Substitutions in a minibinder designed against an ArsR-type helix-turn-helix protein

The target was an HTH arsR-type domain-containing protein from a marine sediment metagenome.

Target sequence: MVDAEKLAGAFKLLSVEARIRIVQVLKRRALCVTELTSQLGISQSATSQHLRVLKDARIVKFQKRGFHVYYHLDVQNIARIHKATSELFELDGD

Starting binder: PNAFEKIEEFMDLLDEGQAEAMEAFFSRNPELEPEFERALEEGEIPPEIFEAMKEFFPDNEDILDIVIDFITN

A model of the two together, with the target as the first chain:
Amino acid sequence: MVDAEKLAGAFKLLSVEARIRIVQVLKRRALCVTELTSQLGISQSATSQHLRVLKDARIVKFQKRGFHVYYHLDVQNIARIHKATSELFELDGD
Amino acid sequence: PNAFEKIEEFMDLLDEGQAEAMEAFFSRNPELEPEFERALEEGEIPPEIFEAMKEFFPDNEDILDIVIDFITN
């Protein structure tokens, strides 16, 4: 059975276009805040705010390398969300 | 400790927001990154780097205090 509260939380925070775009870009590779900002075309402070929300919700992970901060997808938790979403929309007779 | 260990040790003193602020600083000042790395190894900060950091990080930013403490101690 799908945990409706957890899934609703994930949908709510992903209902922001910029956050969807961050996930799409990070599907290709891990990126630092500067690179994400460049690709998104928004301010760095806005990028950082979106990343913080996504990190707190376990959609992305934070990793320091040298003087740089890299974000990548939380693959395990995204797989859980994907499975829950698929189960939610699974229709009998399809 | 070698340069890699000094960088890691310094960055471990920073929280997430401070670490992102450091990254932003070096993105605006890429030529200063290798010089700051050297400063961490040598225990002396070049005046031009410190002045650039003061301009980039507003007054009362804990990052400057952490840098000074790490470099001088």

All structures and binding outcomes here were computed rather than measured.

The first step was E61P, in the binder's fifth helix. The starting design could not be placed reliably on the target, so Glu61 had no known partners. The substitution was predicted to be neutral. Placement stayed uncertain, and the starting design remained the running best.

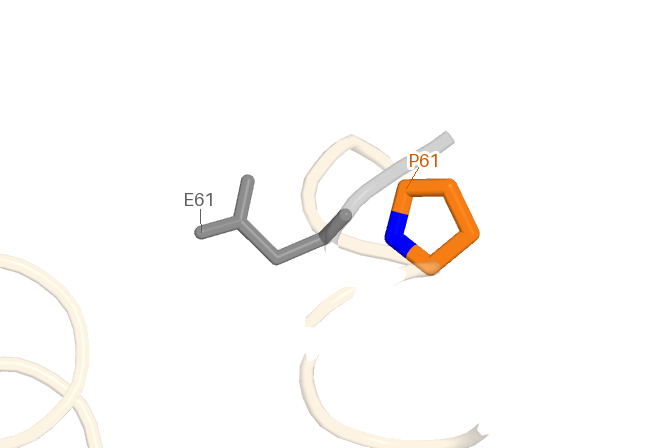
E61P, with no target residue near enough to draw; close-ups show old side chains in gray, new ones in orange and target residues in blue. Throughout, dashed lines are the polar contacts of just the one model drawn; some don't hold up in repeat predictions, and the text doesn't count them.

Next came E23K, a charge reversal in helix 2, where Glu23 likewise had no assignable contacts. It was predicted to be deleterious and was dropped. With neither version docked convincingly, no contacts could explain why.

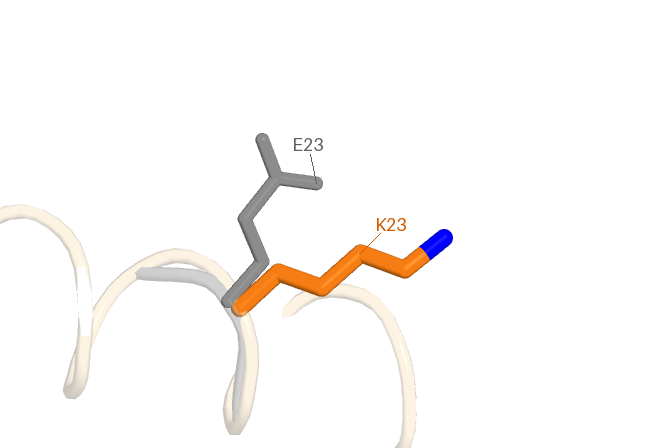
E23K, with the old binder overlaid on the new pose and no target residue in range.

E20I replaced another helix 2 glutamate of unknown placement. The modelled interaction got stronger, and this became the running best. The binder now had a defined position, with Ile20 resting against the target's Val33. A branched hydrocarbon probably suited that nonpolar neighbor better than a carboxylate, which is costly to remove from water.

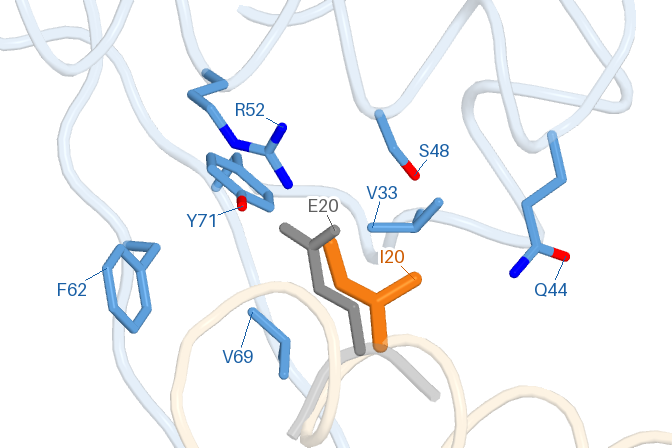
E20I among target residues including Val33, Phe62, Val69 and Tyr71.

The following step paired I20N with E23L. Ile20 touched the target's Val33, while Glu23 lay against its Cys32 and His68 and hydrogen bonded to Thr34 and the Val69 backbone. The pair was predicted to be severely damaging and was discarded. The binder lost its defined position, plausibly because a nonpolar contact had turned polar while a hydrogen-bonding group had turned to hydrocarbon.

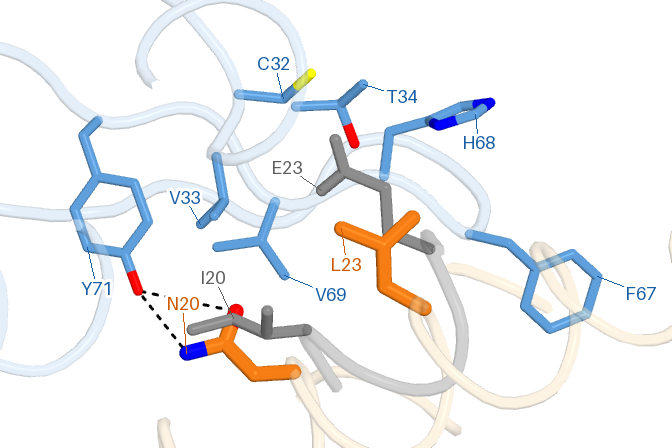
I20N and E23L near the target's Cys32, Val33, Thr34, His68 and Val69.

D12K and E16R made two acidic residues basic. Asp12, in helix 1, only grazed the target's Lys64. Glu16, in helix 2, lay along its Lys55 and Phe62, with a salt bridge to Lys55 and a hydrogen bond to Tyr71. The modelled interaction became much weaker, so neither was kept. No reliable complex emerged, and repulsion between the new positive charges and the target's lysines was a likely cause.

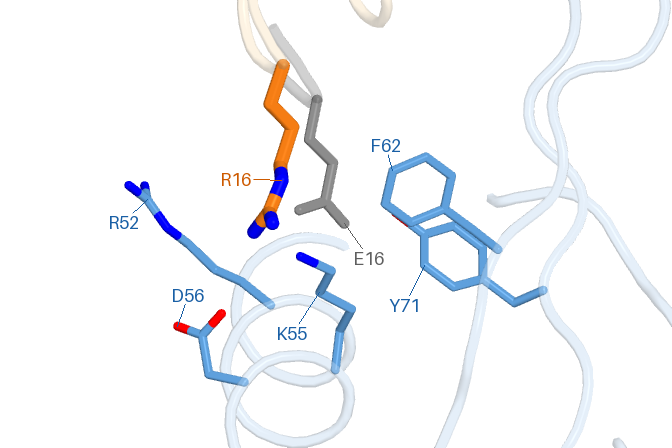
E16R beside the target's Arg52, Lys55, Asp56, Phe62 and Tyr71.

F10V, E16Y, G17E and A19Y then went in together. Phe10, in helix 1, leaned on the target's Phe67, and Glu16 held Lys55 and Tyr71. In helix 2, Gly17 just reached the target's Arg52, and Ala19 brushed Lys64 and Val69. This set was predicted to be deleterious and was left behind. Docking became uncertain. The loss of Glu16's charge, the smaller residue at 10 and crowding at 19 could each have contributed.

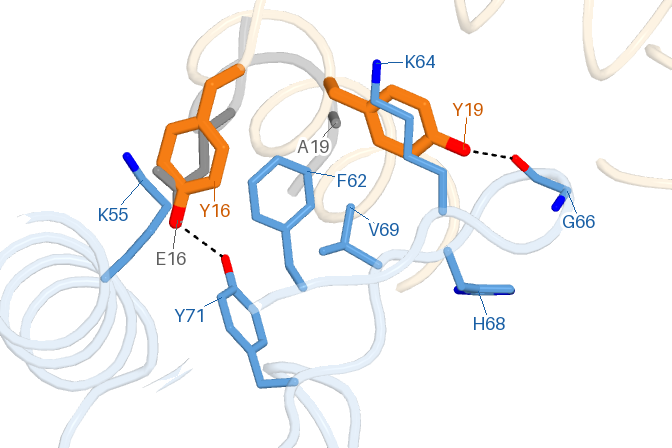
E16Y and A19Y near the target's Lys55, Phe62, Lys64, Val69 and Tyr71.

Another step combined S27H and V67A. Ser27, in helix 2, hydrogen bonded to the target's Thr34, whereas the binder's Val67, in helix 5, had no lasting contact with the target. Predicted to be advantageous, both joined the running best. His27 lay against Thr34 in place of the hydrogen bond, and Ala67 stayed out of the interface. The ring may have covered more of the threonine, though an indirect effect of Ala67 could not be excluded.

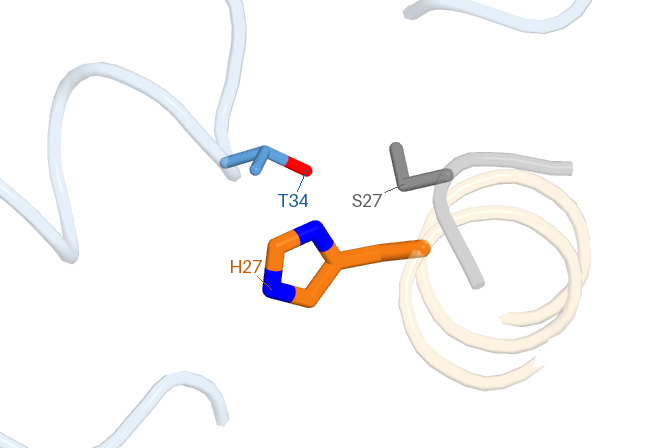
S27H next to the target's Thr34.

M11Y was tried with I20H. Met11, in helix 1, touched the target's Phe67 and made a backbone hydrogen bond to Lys64, and Ile20 by now met both Val33 and Val69. The prediction was strongly deleterious, and the running best stood. The variant had no dependable placement. Like glutamate and asparagine, histidine may have been too polar for the valines facing position 20, and tyrosine may have fitted poorly where flexible methionine had been.

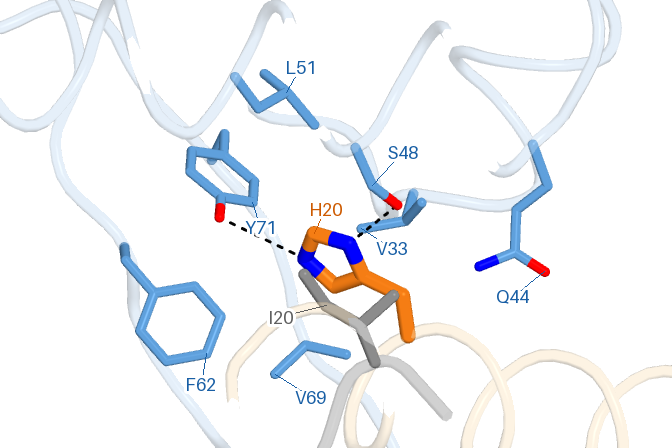
I20H among target residues including Val33, Leu51, Phe62 and Val69.

G17D and M22I changed two helix 2 residues that had no consistent target partners in the running best. The modelled interaction strengthened, and both were carried forward. Asp17 formed a salt bridge with the target's Arg52 and Ile22 settled against Phe67, although the binder's Ala19 lost touch with Lys64. An acid facing an arginine and a hydrocarbon facing an aromatic ring were both plausible sources of the gain.

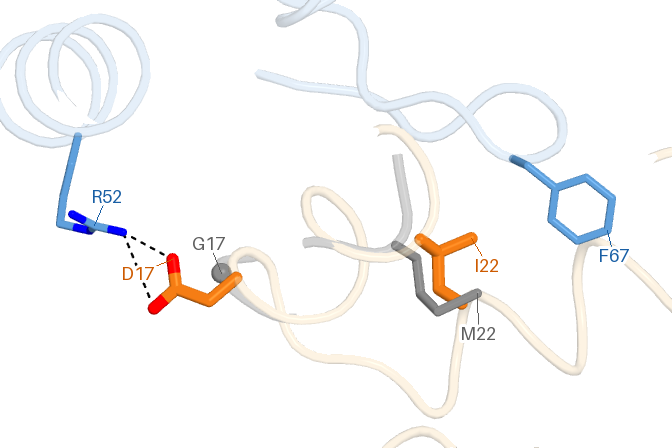
G17D and M22I with the target's Arg52 and Phe67.

Then came M11V and E23F. Met11 still met the target's Lys64 and Phe67. Glu23 sat against Cys32 and His68, hydrogen bonding to the Thr34 side chain and the backbone of Val33, Thr34 and Val69. Together they were predicted to be highly damaging, and they were rejected. The complex was no longer well defined. Phenylalanine could not replace a carboxylate accepting hydrogen bonds from the target's main chain, and valine may have lacked methionine's reach.

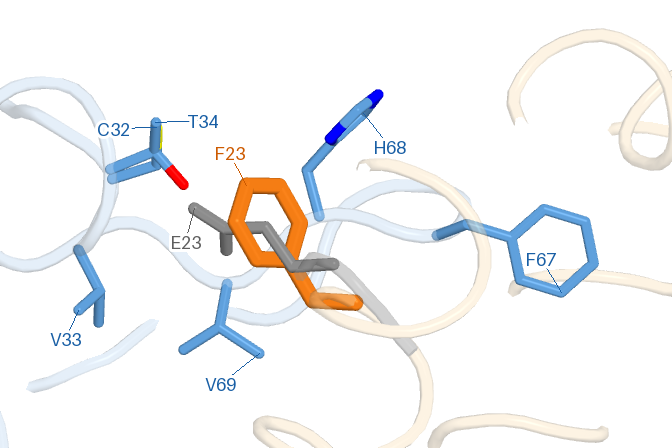
E23F near the target's Cys32, Val33, Thr34, His68 and Val69.

E33V and E48G followed. The binder's Glu33, in helix 3, rested on the target's Phe67, and Glu48, in helix 4, made no persistent contact. This step was predicted to be beneficial and gave a new running best. The binder's Val33 kept the Phe67 contact, while Gly48 remained uninvolved. Elsewhere on the binder, Phe4 reached the target's Gly66, Glu8 hydrogen bonded to that glycine's backbone and Ala19 regained Lys64, but Phe10, Glu37 and Leu40 slipped off Phe67. Valine may have been a better neighbor for the ring, though either substitution could have caused the rearrangement.

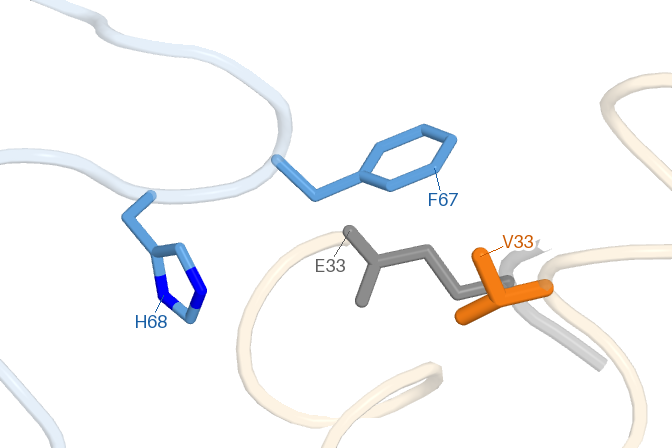
E33V with the target's Phe67 and His68.

N60H altered a binder loop residue that did not engage the target. It was predicted to be tolerated, with no real gain, and was not adopted. His60 found no partner either, which probably explained the indifference.

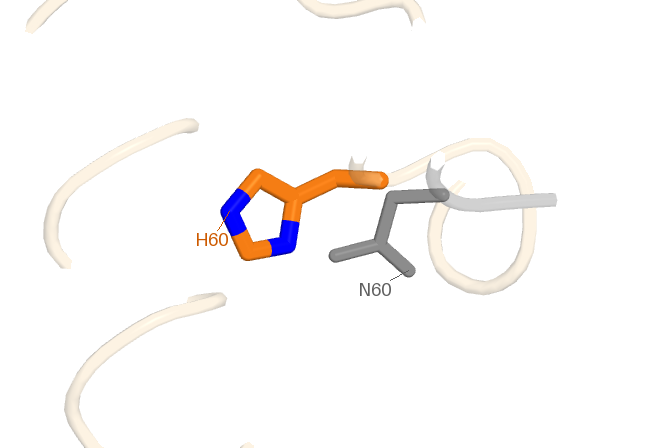
N60H, with no target residue close enough to appear.

M11A and D12Q changed neighbors in helix 1. Met11 had its backbone bond to the target's Lys64 and its contact with Phe67, while Asp12 only skimmed Lys64. The modelled interaction weakened sharply, and the pair was set aside. The binder could no longer be positioned with confidence. Alanine could in principle keep a backbone bond, so the missing methionine side chain or the lost charge near Lys64 seemed likelier causes.

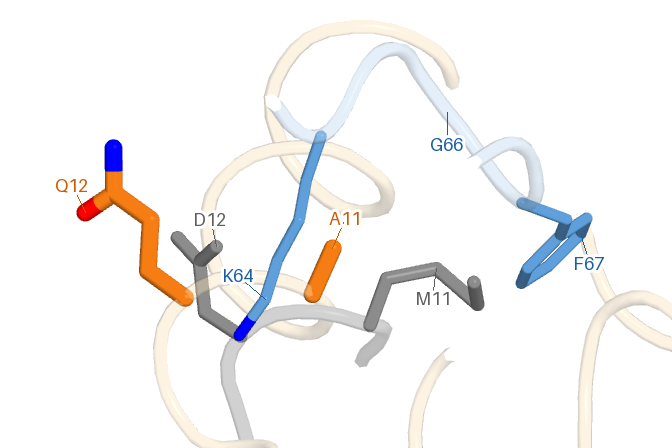
M11A and D12Q near the target's Lys64, Gly66 and Phe67.

The next pairing was F4Q with E16F. Phe4, in helix 1, lay against the target's Arg65 and Gly66, and Glu16 retained its contacts with Lys55, Phe62 and Tyr71. A heavily damaging effect was predicted, leaving the running best unchanged. Docking was again unreliable. Phenylalanine, like arginine and tyrosine before it, could not form a salt bridge with Lys55, although losing the ring at position 4 may also have mattered.

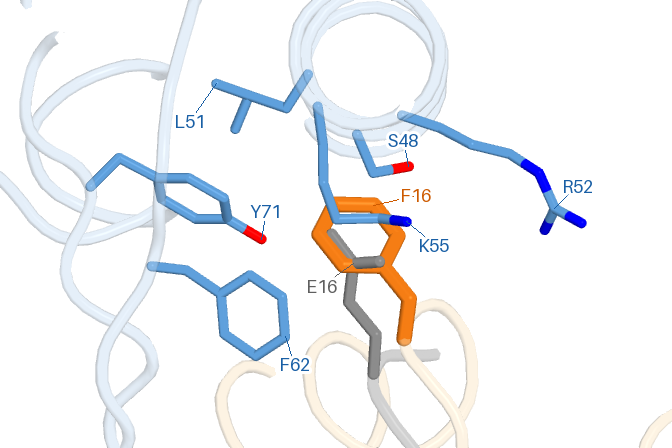
E16F among target residues including Arg52, Lys55, Phe62 and Tyr71.

I7T, A24V, L32F and I45L were introduced at once. Ile7, in helix 1, touched the target's Gly66 and Phe67, and Ala24, in helix 2, was at the edge of contact with Gln44. Leu32 in helix 3 and Ile45 in a loop had no regular target partners. The combination was predicted to be advantageous and became the running best. Thr7 kept isoleucine's contacts, Val24 sat firmly against Gln44, and Phe32 and Leu45 stayed off the target. The binder's Glu23 added close contact with Thr34 and Glu37 returned to Phe67, while Phe4 left Gly66. Valine may have filled a small gap, but its share could not be separated.

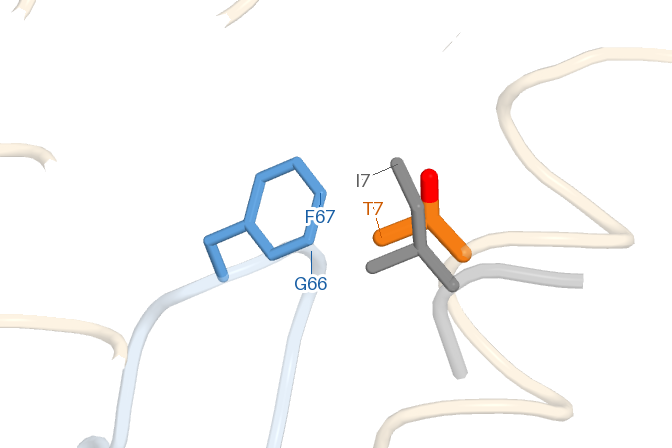
I7T beside the target's Gly66 and Phe67.

E35V and T72H, in helices 3 and 5, replaced residues with no stable link to the target. The modelled interaction was essentially unchanged, so they were not retained. Neither new side chain engaged the target, consistent with both lying outside the interface.

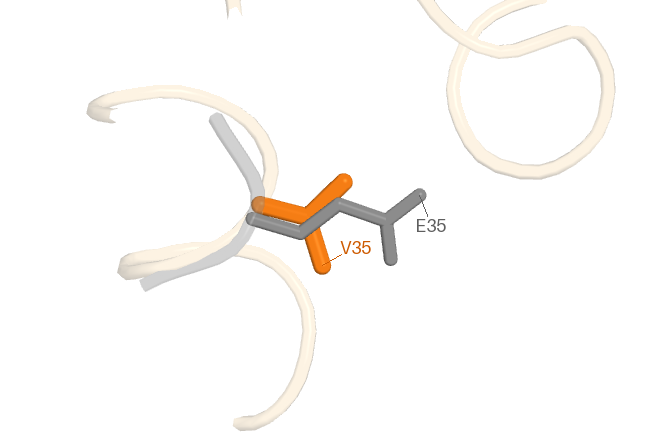
E35V, with no target residue within drawing distance.

A further step combined E8M, F10R, E23Q and E37K. Glu8 hydrogen bonded to the backbone of the target's Gly66, Phe10 and Glu37 both touched Phe67, and Glu23 held its network around Val33, Thr34 and Val69. The result was predicted to be strongly deleterious and was discarded. No trustworthy placement remained. Glutamine kept glutamate's shape but lacked its charge, and the whole set made the binder more positive against a site rich in lysine and arginine. Either effect could have been responsible.

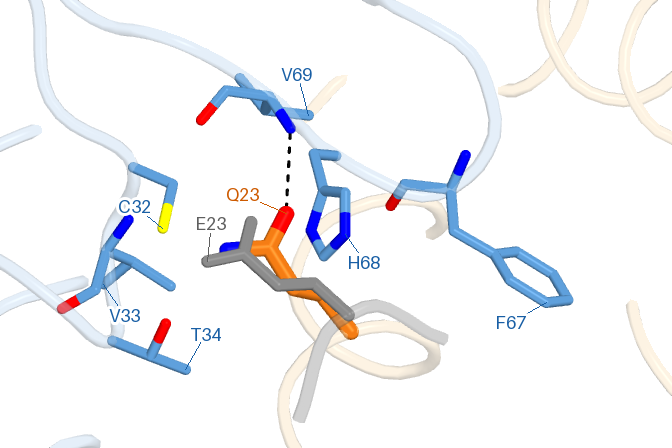
E23Q near the target's Cys32, Val33, Thr34, His68 and Val69.

T7L, M11Q, I22V and F26T changed helix 1 and helix 2 residues that all touched the target's Phe67. Thr7 also met Gly66, and Met11 had its backbone bond to Lys64. The modelled interaction got far weaker, and none was kept. The binder still docked, with Leu7, Val22 and Thr26 retaining their predecessors' partners. Gln11 kept the backbone bond, lay against Lys64 and Gly66 and hydrogen bonded to the Gly66 backbone, but it left Phe67. The binder's Glu37 also lost Phe67, and Phe4 lost Arg65. Thinner nonpolar cover around the ring probably outweighed the added hydrogen bond.

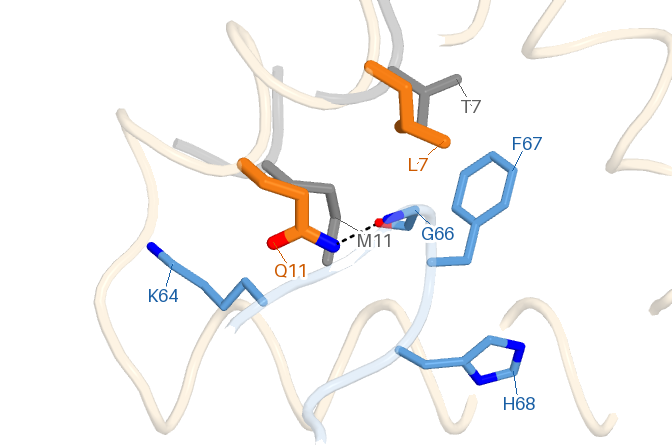
T7L and M11Q with the target's Lys64, Gly66, Phe67 and His68.

The best design overall was therefore the one completed by I7T, A24V, L32F and I45L, which also carried E20I, S27H, V67A, G17D, M22I, E33V and E48G. Its predicted binding was far better than the starting design's, and its interface was modelled with confidence.

Final binder: PNAFEKTEEFMDLLDEDQAIAIEVFFHRNPEFVPEFERALEEGELPPGIFEAMKEFFPDNEDILDIAIDFITN

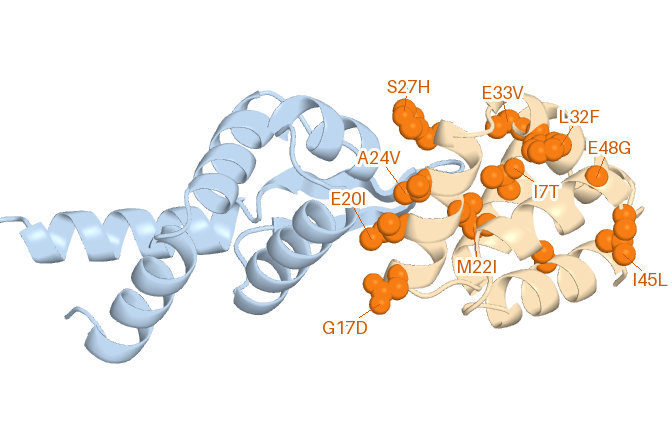
The final complex, with the target in pale blue, the binder in pale orange and side chains that differ from the start as orange spheres.

Against this target, the predictions favored a helix 2 that matched each patch it crossed. A branched nonpolar residue at binder position 20, facing the target's Val33 and Val69, was the only gain traced to a single substitution. The other preferences were largely inferred from combined changes. Acids were favored at 16, for the target's Lys55 and Tyr71, and at 17, for Arg52. Glutamate was favored at 23, where it bonded to Thr34 and the backbone of Val33, Thr34 and Val69. Valine at 24 and histidine at 27 covered the target's Gln44 and Thr34.

The predictions also favored a mostly nonpolar pocket around the target's Phe67, built from the binder's Phe10, Met11, Ile22, Phe26, Val33, Phe36 and Leu40, with Thr7 and Glu37 contributing. Nearby, the binder's Met11 and Leu14 made backbone hydrogen bonds to the target's Lys64, Glu8 bonded to Gly66 and Phe4 met Arg65. The predictions argued against replacing Met11, Glu16 or Glu23, putting a polar residue at 20, shrinking the pocket's aromatic residues, or turning interface acids into bases. The substitutions tried at 35, 60, 61 and 72 made little predicted difference.